Interviewer: The target is coatomer subunit zeta from Tubulinosematidae: MLLIYKSKKQIYCSDKEYIPDDSLFTCINGIVEMSNYFYNDSVFYIENDVGSVNVYHSLTNALLIYISSDRKIINMKHFYKMYSLAVLYGDISVIDQLLKKTDKN

The starting binder is a nanobody: QVQLVESGGGLVQAGGTLKLSCAASGSISDMDYIAWYRQAPGKQRELVASILMNVYIRYADSVKGRFTISKDNAENTLYLRMNSLKPEDTAVYYCKAVREEYYRLVEYWGQGTQVTVSS

Where do they meet?

Designer: On a largely helical surface. Numbering each chain sequentially, binder Asp32 and Glu100 form salt bridges with target Lys81, while binder Tyr33, Leu52, Tyr56, Val98 and Leu105 cover a mostly hydrophobic patch around target Leu85, Leu88, Tyr89 and Val94. Every structure and binding effect here is computed, not measured.

Interviewer: What about swapping Tyr56 to Pro and Arg58 to Asn, both in the binder's CDR2?

Designer: That is predicted to be tolerated, with little change, so the start stays. Proline gives up packing against target Tyr89, Val94 and Gln97, but a backbone hydrogen bond to Tyr89 and new contacts from binder Met53 and Val55 may compensate.

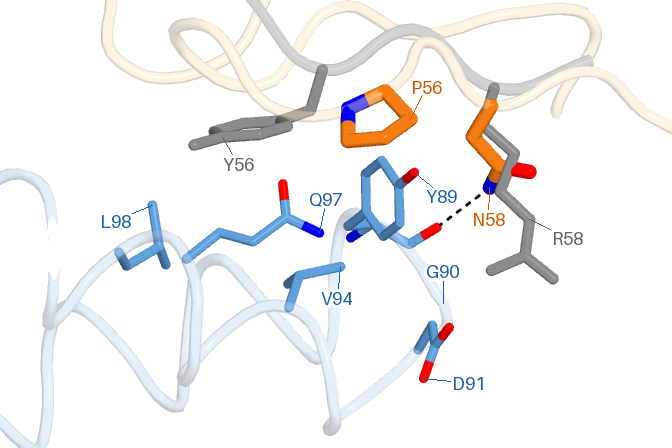
Tyr56 to Pro and Arg58 to Asn near target Tyr89 and Val94, with old side chains gray, new ones orange and target residues blue. In every panel, a dashed line is a polar contact in that particular model; a bond that most other predictions lack is treated as absent in the text.

Interviewer: Tyr56 to Arg, with Leu105 to Asp in CDR3?

Designer: Predicted affinity is far lower, and no reliable pose emerges. The old residues lay against target Val94 and Leu85 respectively, where charges are probably costly to bury.

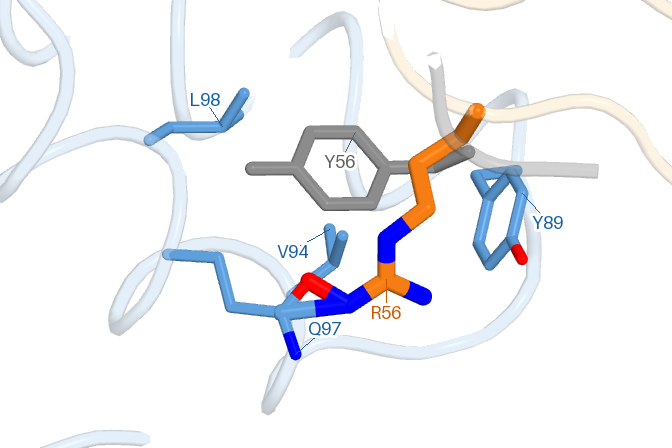
Tyr56 to Arg beside target Tyr89, Val94 and Gln97.

Interviewer: Tyr33 to Trp in CDR1, plus Val55 to Ile?

Designer: The calculation strongly disfavors it and cannot place the binder confidently. Tryptophan may not reproduce tyrosine's hydrogen bond to the target's Leu88 backbone. Val55 only grazed target Lys101, though its swap could matter too.

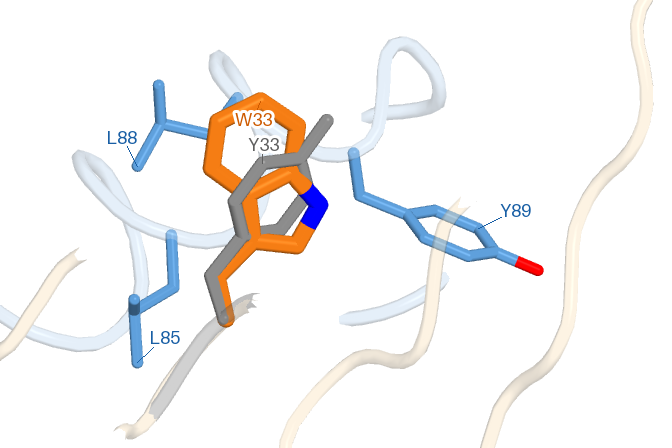
Tyr33 to Trp, overlaid on the earlier pose near target Leu85, Leu88 and Tyr89.

Interviewer: Tyr56 to Leu and Tyr103 to Trp?

Designer: This mutant is expected to be a stronger binder and becomes the best design so far. Leucine keeps contact with target Val94 and Gln97. Tyr103 had no stable partner, whereas tryptophan settles against the target's Tyr56, Met76, Lys77 and Tyr80. That added burial plausibly outweighs binder Glu100 losing its salt bridge, though neither swap is isolated.

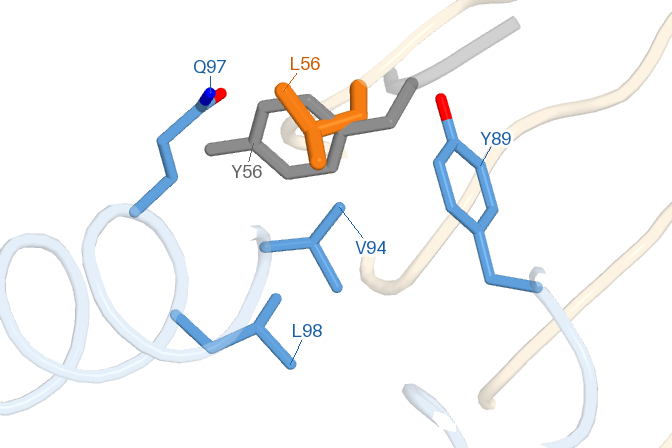
Tyr56 to Leu near target Val94 and Gln97.

Interviewer: Asp32 to Tyr with Ser50 to Ala?

Designer: That is expected to hurt badly. Tyrosine still hydrogen-bonds to target Lys81, but the charge pairing is gone, which may be the main cost. Ser50 only brushed target Tyr89, and alanine makes no lasting contact.

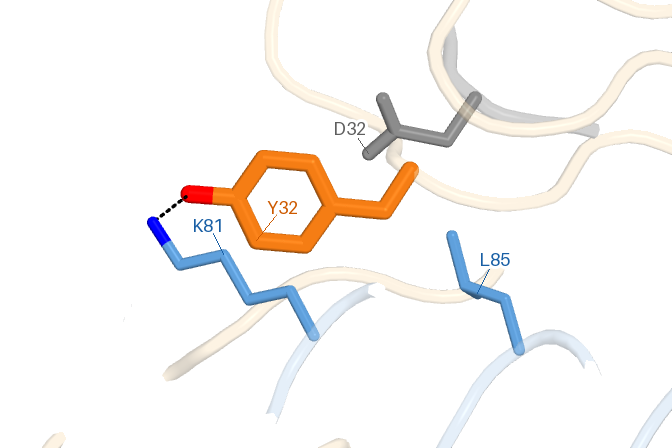
Asp32 to Tyr beside target Lys81 and Leu85.

Interviewer: Leu52 to Met and Tyr102 to Arg?

Designer: The pair is predicted to be advantageous, and both are carried forward. Methionine keeps leucine's contacts with target Leu85, Tyr89 and Leu98 and adds Val94, perhaps because its flexible chain adapts to the hydrophobic surface. Binder Met53 also gains target Lys81 and Met82. Position 102 has no steady contact either way, so its contribution is unclear.

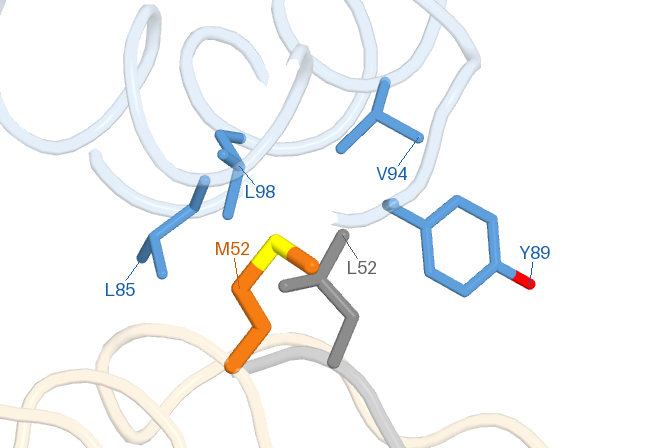
Leu52 to Met among target Leu85, Tyr89, Val94 and Leu98.

Interviewer: Met53 to Trp and Val55 to Tyr?

Designer: A much weaker binder is expected, with its placement uncertain. Met53 nestled among target Lys81, Met82, Leu85 and Leu98, and Val55 against Lys101. Large rings may not fit there.

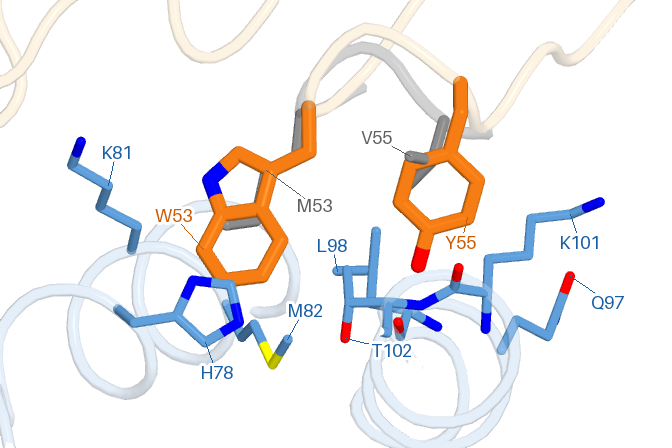
Met53 to Trp and Val55 to Tyr, overlaid on the earlier pose near target Met82, Leu98 and Lys101.

Interviewer: Met52 to Tyr, alongside Glu100 to Trp?

Designer: They are predicted to be very damaging, leaving no dependable pose. Tyrosine may crowd methionine's hydrophobic niche, and tryptophan cannot form the salt bridge that Glu100 now makes with target Lys77.

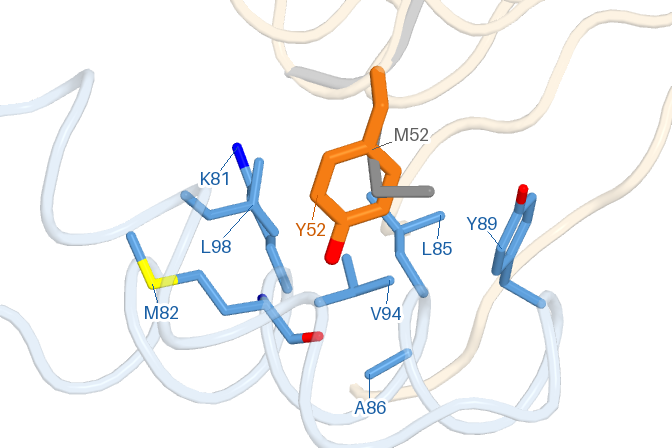
Met52 to Tyr, overlaid on the earlier pose among target Leu85, Tyr89, Val94 and Leu98.

Interviewer: Asp32 to Asn and Trp103 to Thr?

Designer: Predicted affinity falls steeply, and the arrangement is unresolved. Asparagine lacks the charge that paired with target Lys81, and threonine is probably too small to span the surface tryptophan covered, which by now includes target Val43.

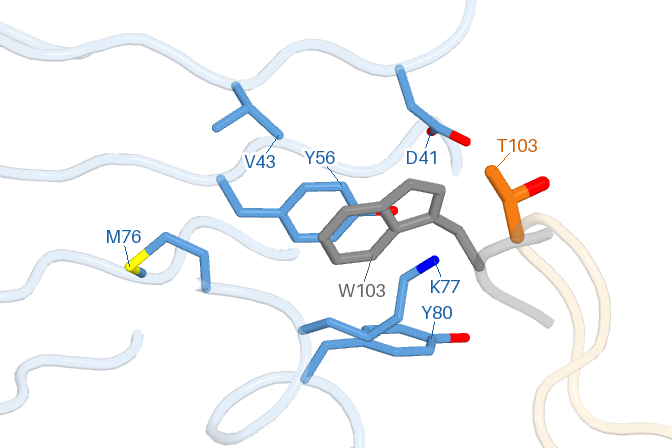
Trp103 to Thr, overlaid on the earlier pose near target Val43, Tyr56, Met76 and Tyr80.

Interviewer: Asp32 to Leu with Leu56 to Phe?

Designer: This is heavily disfavored by the calculation, with no trustworthy complex. The bridge to target Lys81 is again impossible, and a rigid ring may fit poorly where Leu56 met target Gln97, Leu98 and Lys101.

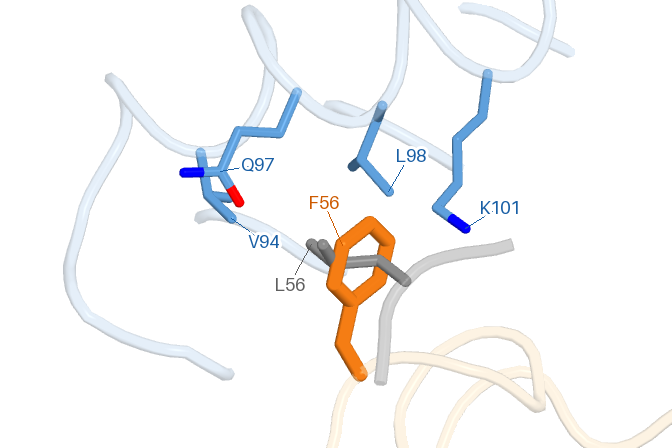
Leu56 to Phe near target Gln97, Leu98 and Lys101.

Interviewer: Val55 to Asp and Arg58 to Val?

Designer: Those are expected to hurt considerably. Aspartate hardly reaches target Lys101, despite their opposite charges. Valine still touches target Tyr89 but loses arginine's hydrogen bonds to Tyr89 and Gln97, suggesting that position 58 benefits from a polar tip.

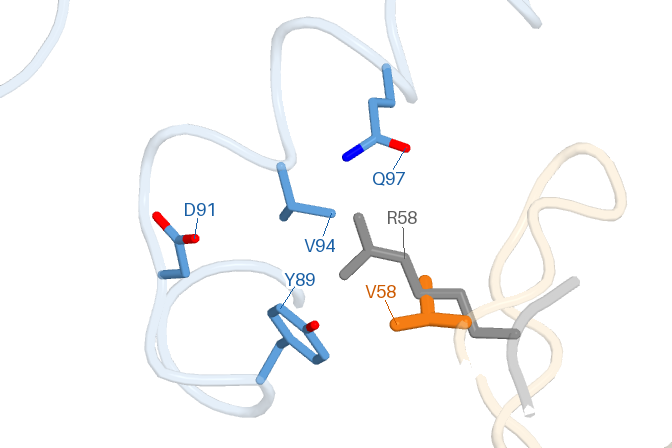
Arg58 to Val beside target Tyr89 and Gln97.

Interviewer: Asp32 to Arg and Tyr33 to Phe?

Designer: The mutant is expected to bind far more weakly. It adopts another pose, with phenylalanine on target Phe38 and Tyr39 instead of Leu85. Repulsion between arginine and target Lys81 could explain the move.

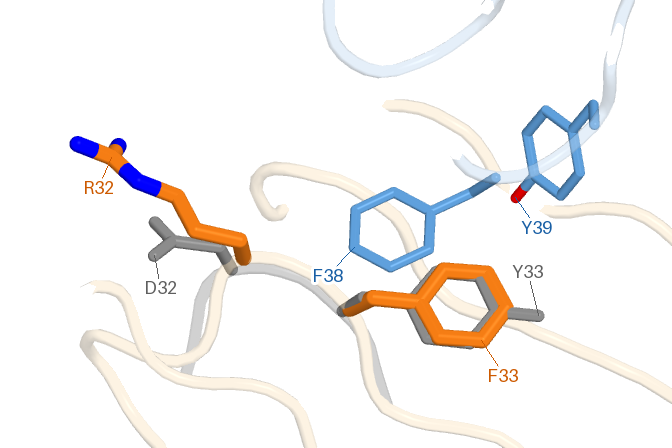
Asp32 to Arg and Tyr33 to Phe near target Phe38 and Tyr39, with the earlier binder overlaid on the mutant's pose.

Interviewer: Glu100 to Gln and Glu107 to Arg, in CDR3?

Designer: Predicted affinity is much lower, and no convincing pose is found. Glutamine cannot salt-bridge to target Lys77. Glu107 scarcely met target Leu88, but together the swaps make the loop more positive, which probably suits this lysine-bearing helix poorly.

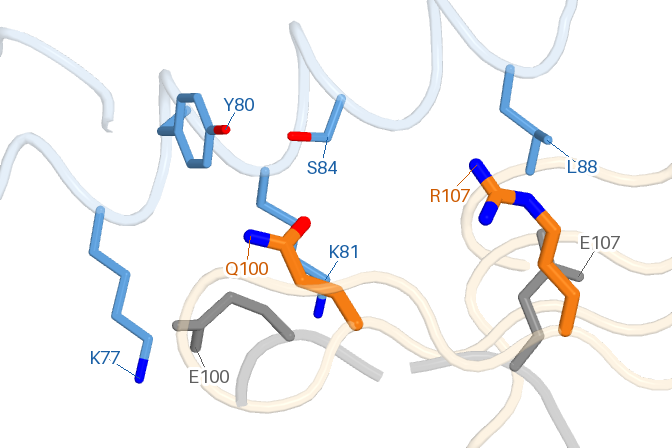
Glu100 to Gln and Glu107 to Arg near target Lys77, Lys81 and Leu88.

Interviewer: Met52 to Phe with Arg58 to Gly?

Designer: That is predicted to be severely damaging, and the binder's position is in doubt. Like tyrosine, phenylalanine may be too bulky between target Leu85 and Val94, while glycine has no side chain to reach Tyr89 or Gln97.

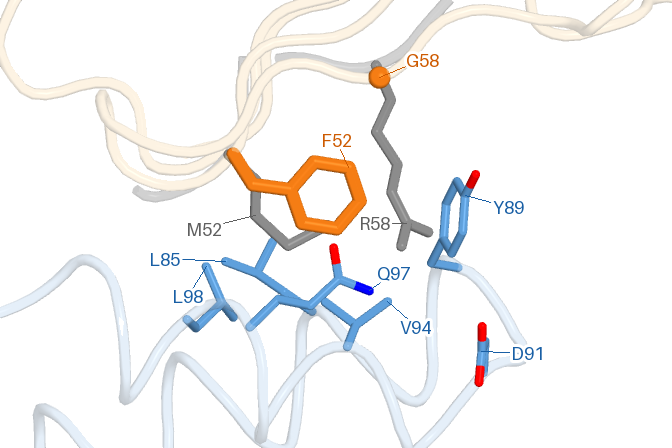
Met52 to Phe and Arg58 to Gly around target Leu85, Tyr89, Val94 and Gln97.

Interviewer: Ser50 to Asn and Arg58 to Lys?

Designer: These are expected to help, giving a new best design so far. Lysine keeps the packing on target Tyr89 and the hydrogen bond to Gln97, though not the one to Tyr89. Asparagine just brushes Tyr89. Such small changes don't explain the gain.

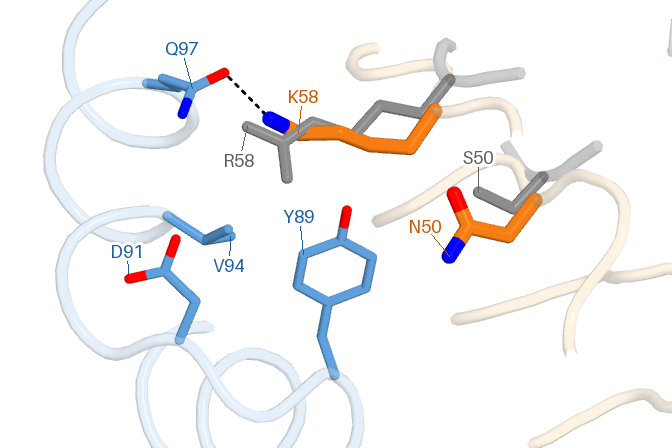
Ser50 to Asn and Arg58 to Lys near target Tyr89 and Gln97.

Interviewer: Tyr33 to Asp and Trp103 to Ser?

Designer: A weaker binder is expected. Aspartate hydrogen-bonds to target Tyr89, and serine to target Asp41 and Lys77. These bonds apparently cannot repay the loss of tyrosine's packing on target Leu85 and Leu88 and tryptophan's broad footprint.

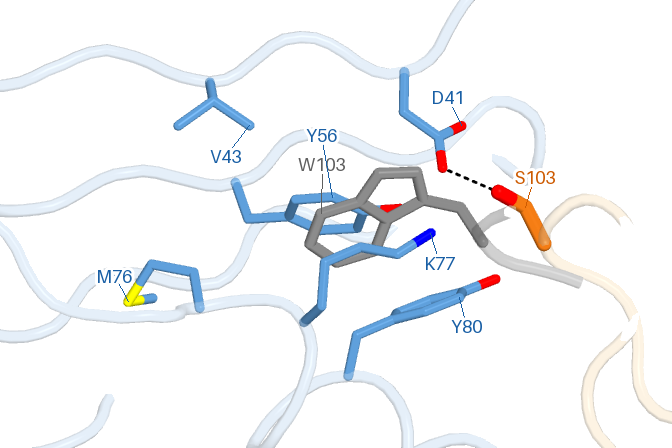
Trp103 to Ser near target Asp41, Lys77 and Tyr80.

Interviewer: Val98 to Thr and Leu105 to Met?

Designer: Predicted affinity is about unchanged, so neither is kept. Methionine adds target Tyr80 and Leu85 to leucine's Ser84 contact, but threonine drops a faint touch on target Leu88, and binder Met52 leaves target Tyr89. These may cancel out.

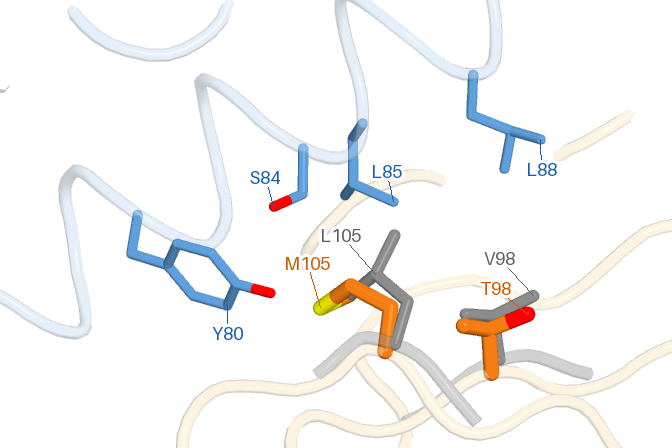
Val98 to Thr and Leu105 to Met near target Tyr80, Ser84, Leu85 and Leu88.

Interviewer: Which design is best overall?

Designer: The one carrying Ser50 to Asn, Leu52 to Met, Tyr56 to Leu, Arg58 to Lys, Tyr102 to Arg and Tyr103 to Trp. Its predicted affinity is far higher than the start's, and its interface is modelled confidently.

Its sequence is: QVQLVESGGGLVQAGGTLKLSCAASGSISDMDYIAWYRQAPGKQRELVANIMMNVLIKYADSVKGRFTISKDNAENTLYLRMNSLKPEDTAVYYCKAVREERWRLVEYWGQGTQVTVSS

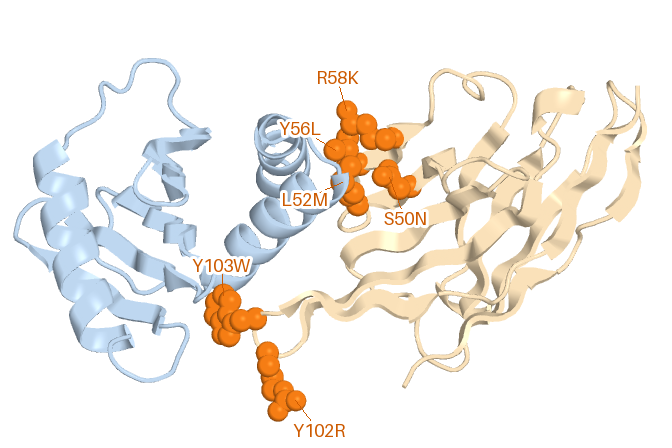
The final complex, target pale blue and binder pale orange, with side chains that differ from the start as orange spheres.

Interviewer: What does this target want from a binder?

Designer: The predictions favor hydrophobic packing flanked by charge pairs. Binder Asp32 and Glu100 supply acids for target Lys81 and Lys77, and binder Arg104 pairs with target Asp41. Flexible, nonpolar binder Met52, Met53 and Leu56 cover the patch around target Leu85, Val94 and Leu98, with binder Tyr33 on Leu85 and Leu88. Binder Trp103 offers a broad ring to target Val43, Tyr56, Met76 and Tyr80, and binder Lys58 a polar tip to target Gln97.

Since the swaps came in pairs, individual effects remain inferences. Still, the predictions argue against removing the acids at binder positions 32 and 100, putting aromatic rings at 52, 53 or 55, stripping the polar group from 58, or shrinking Trp103.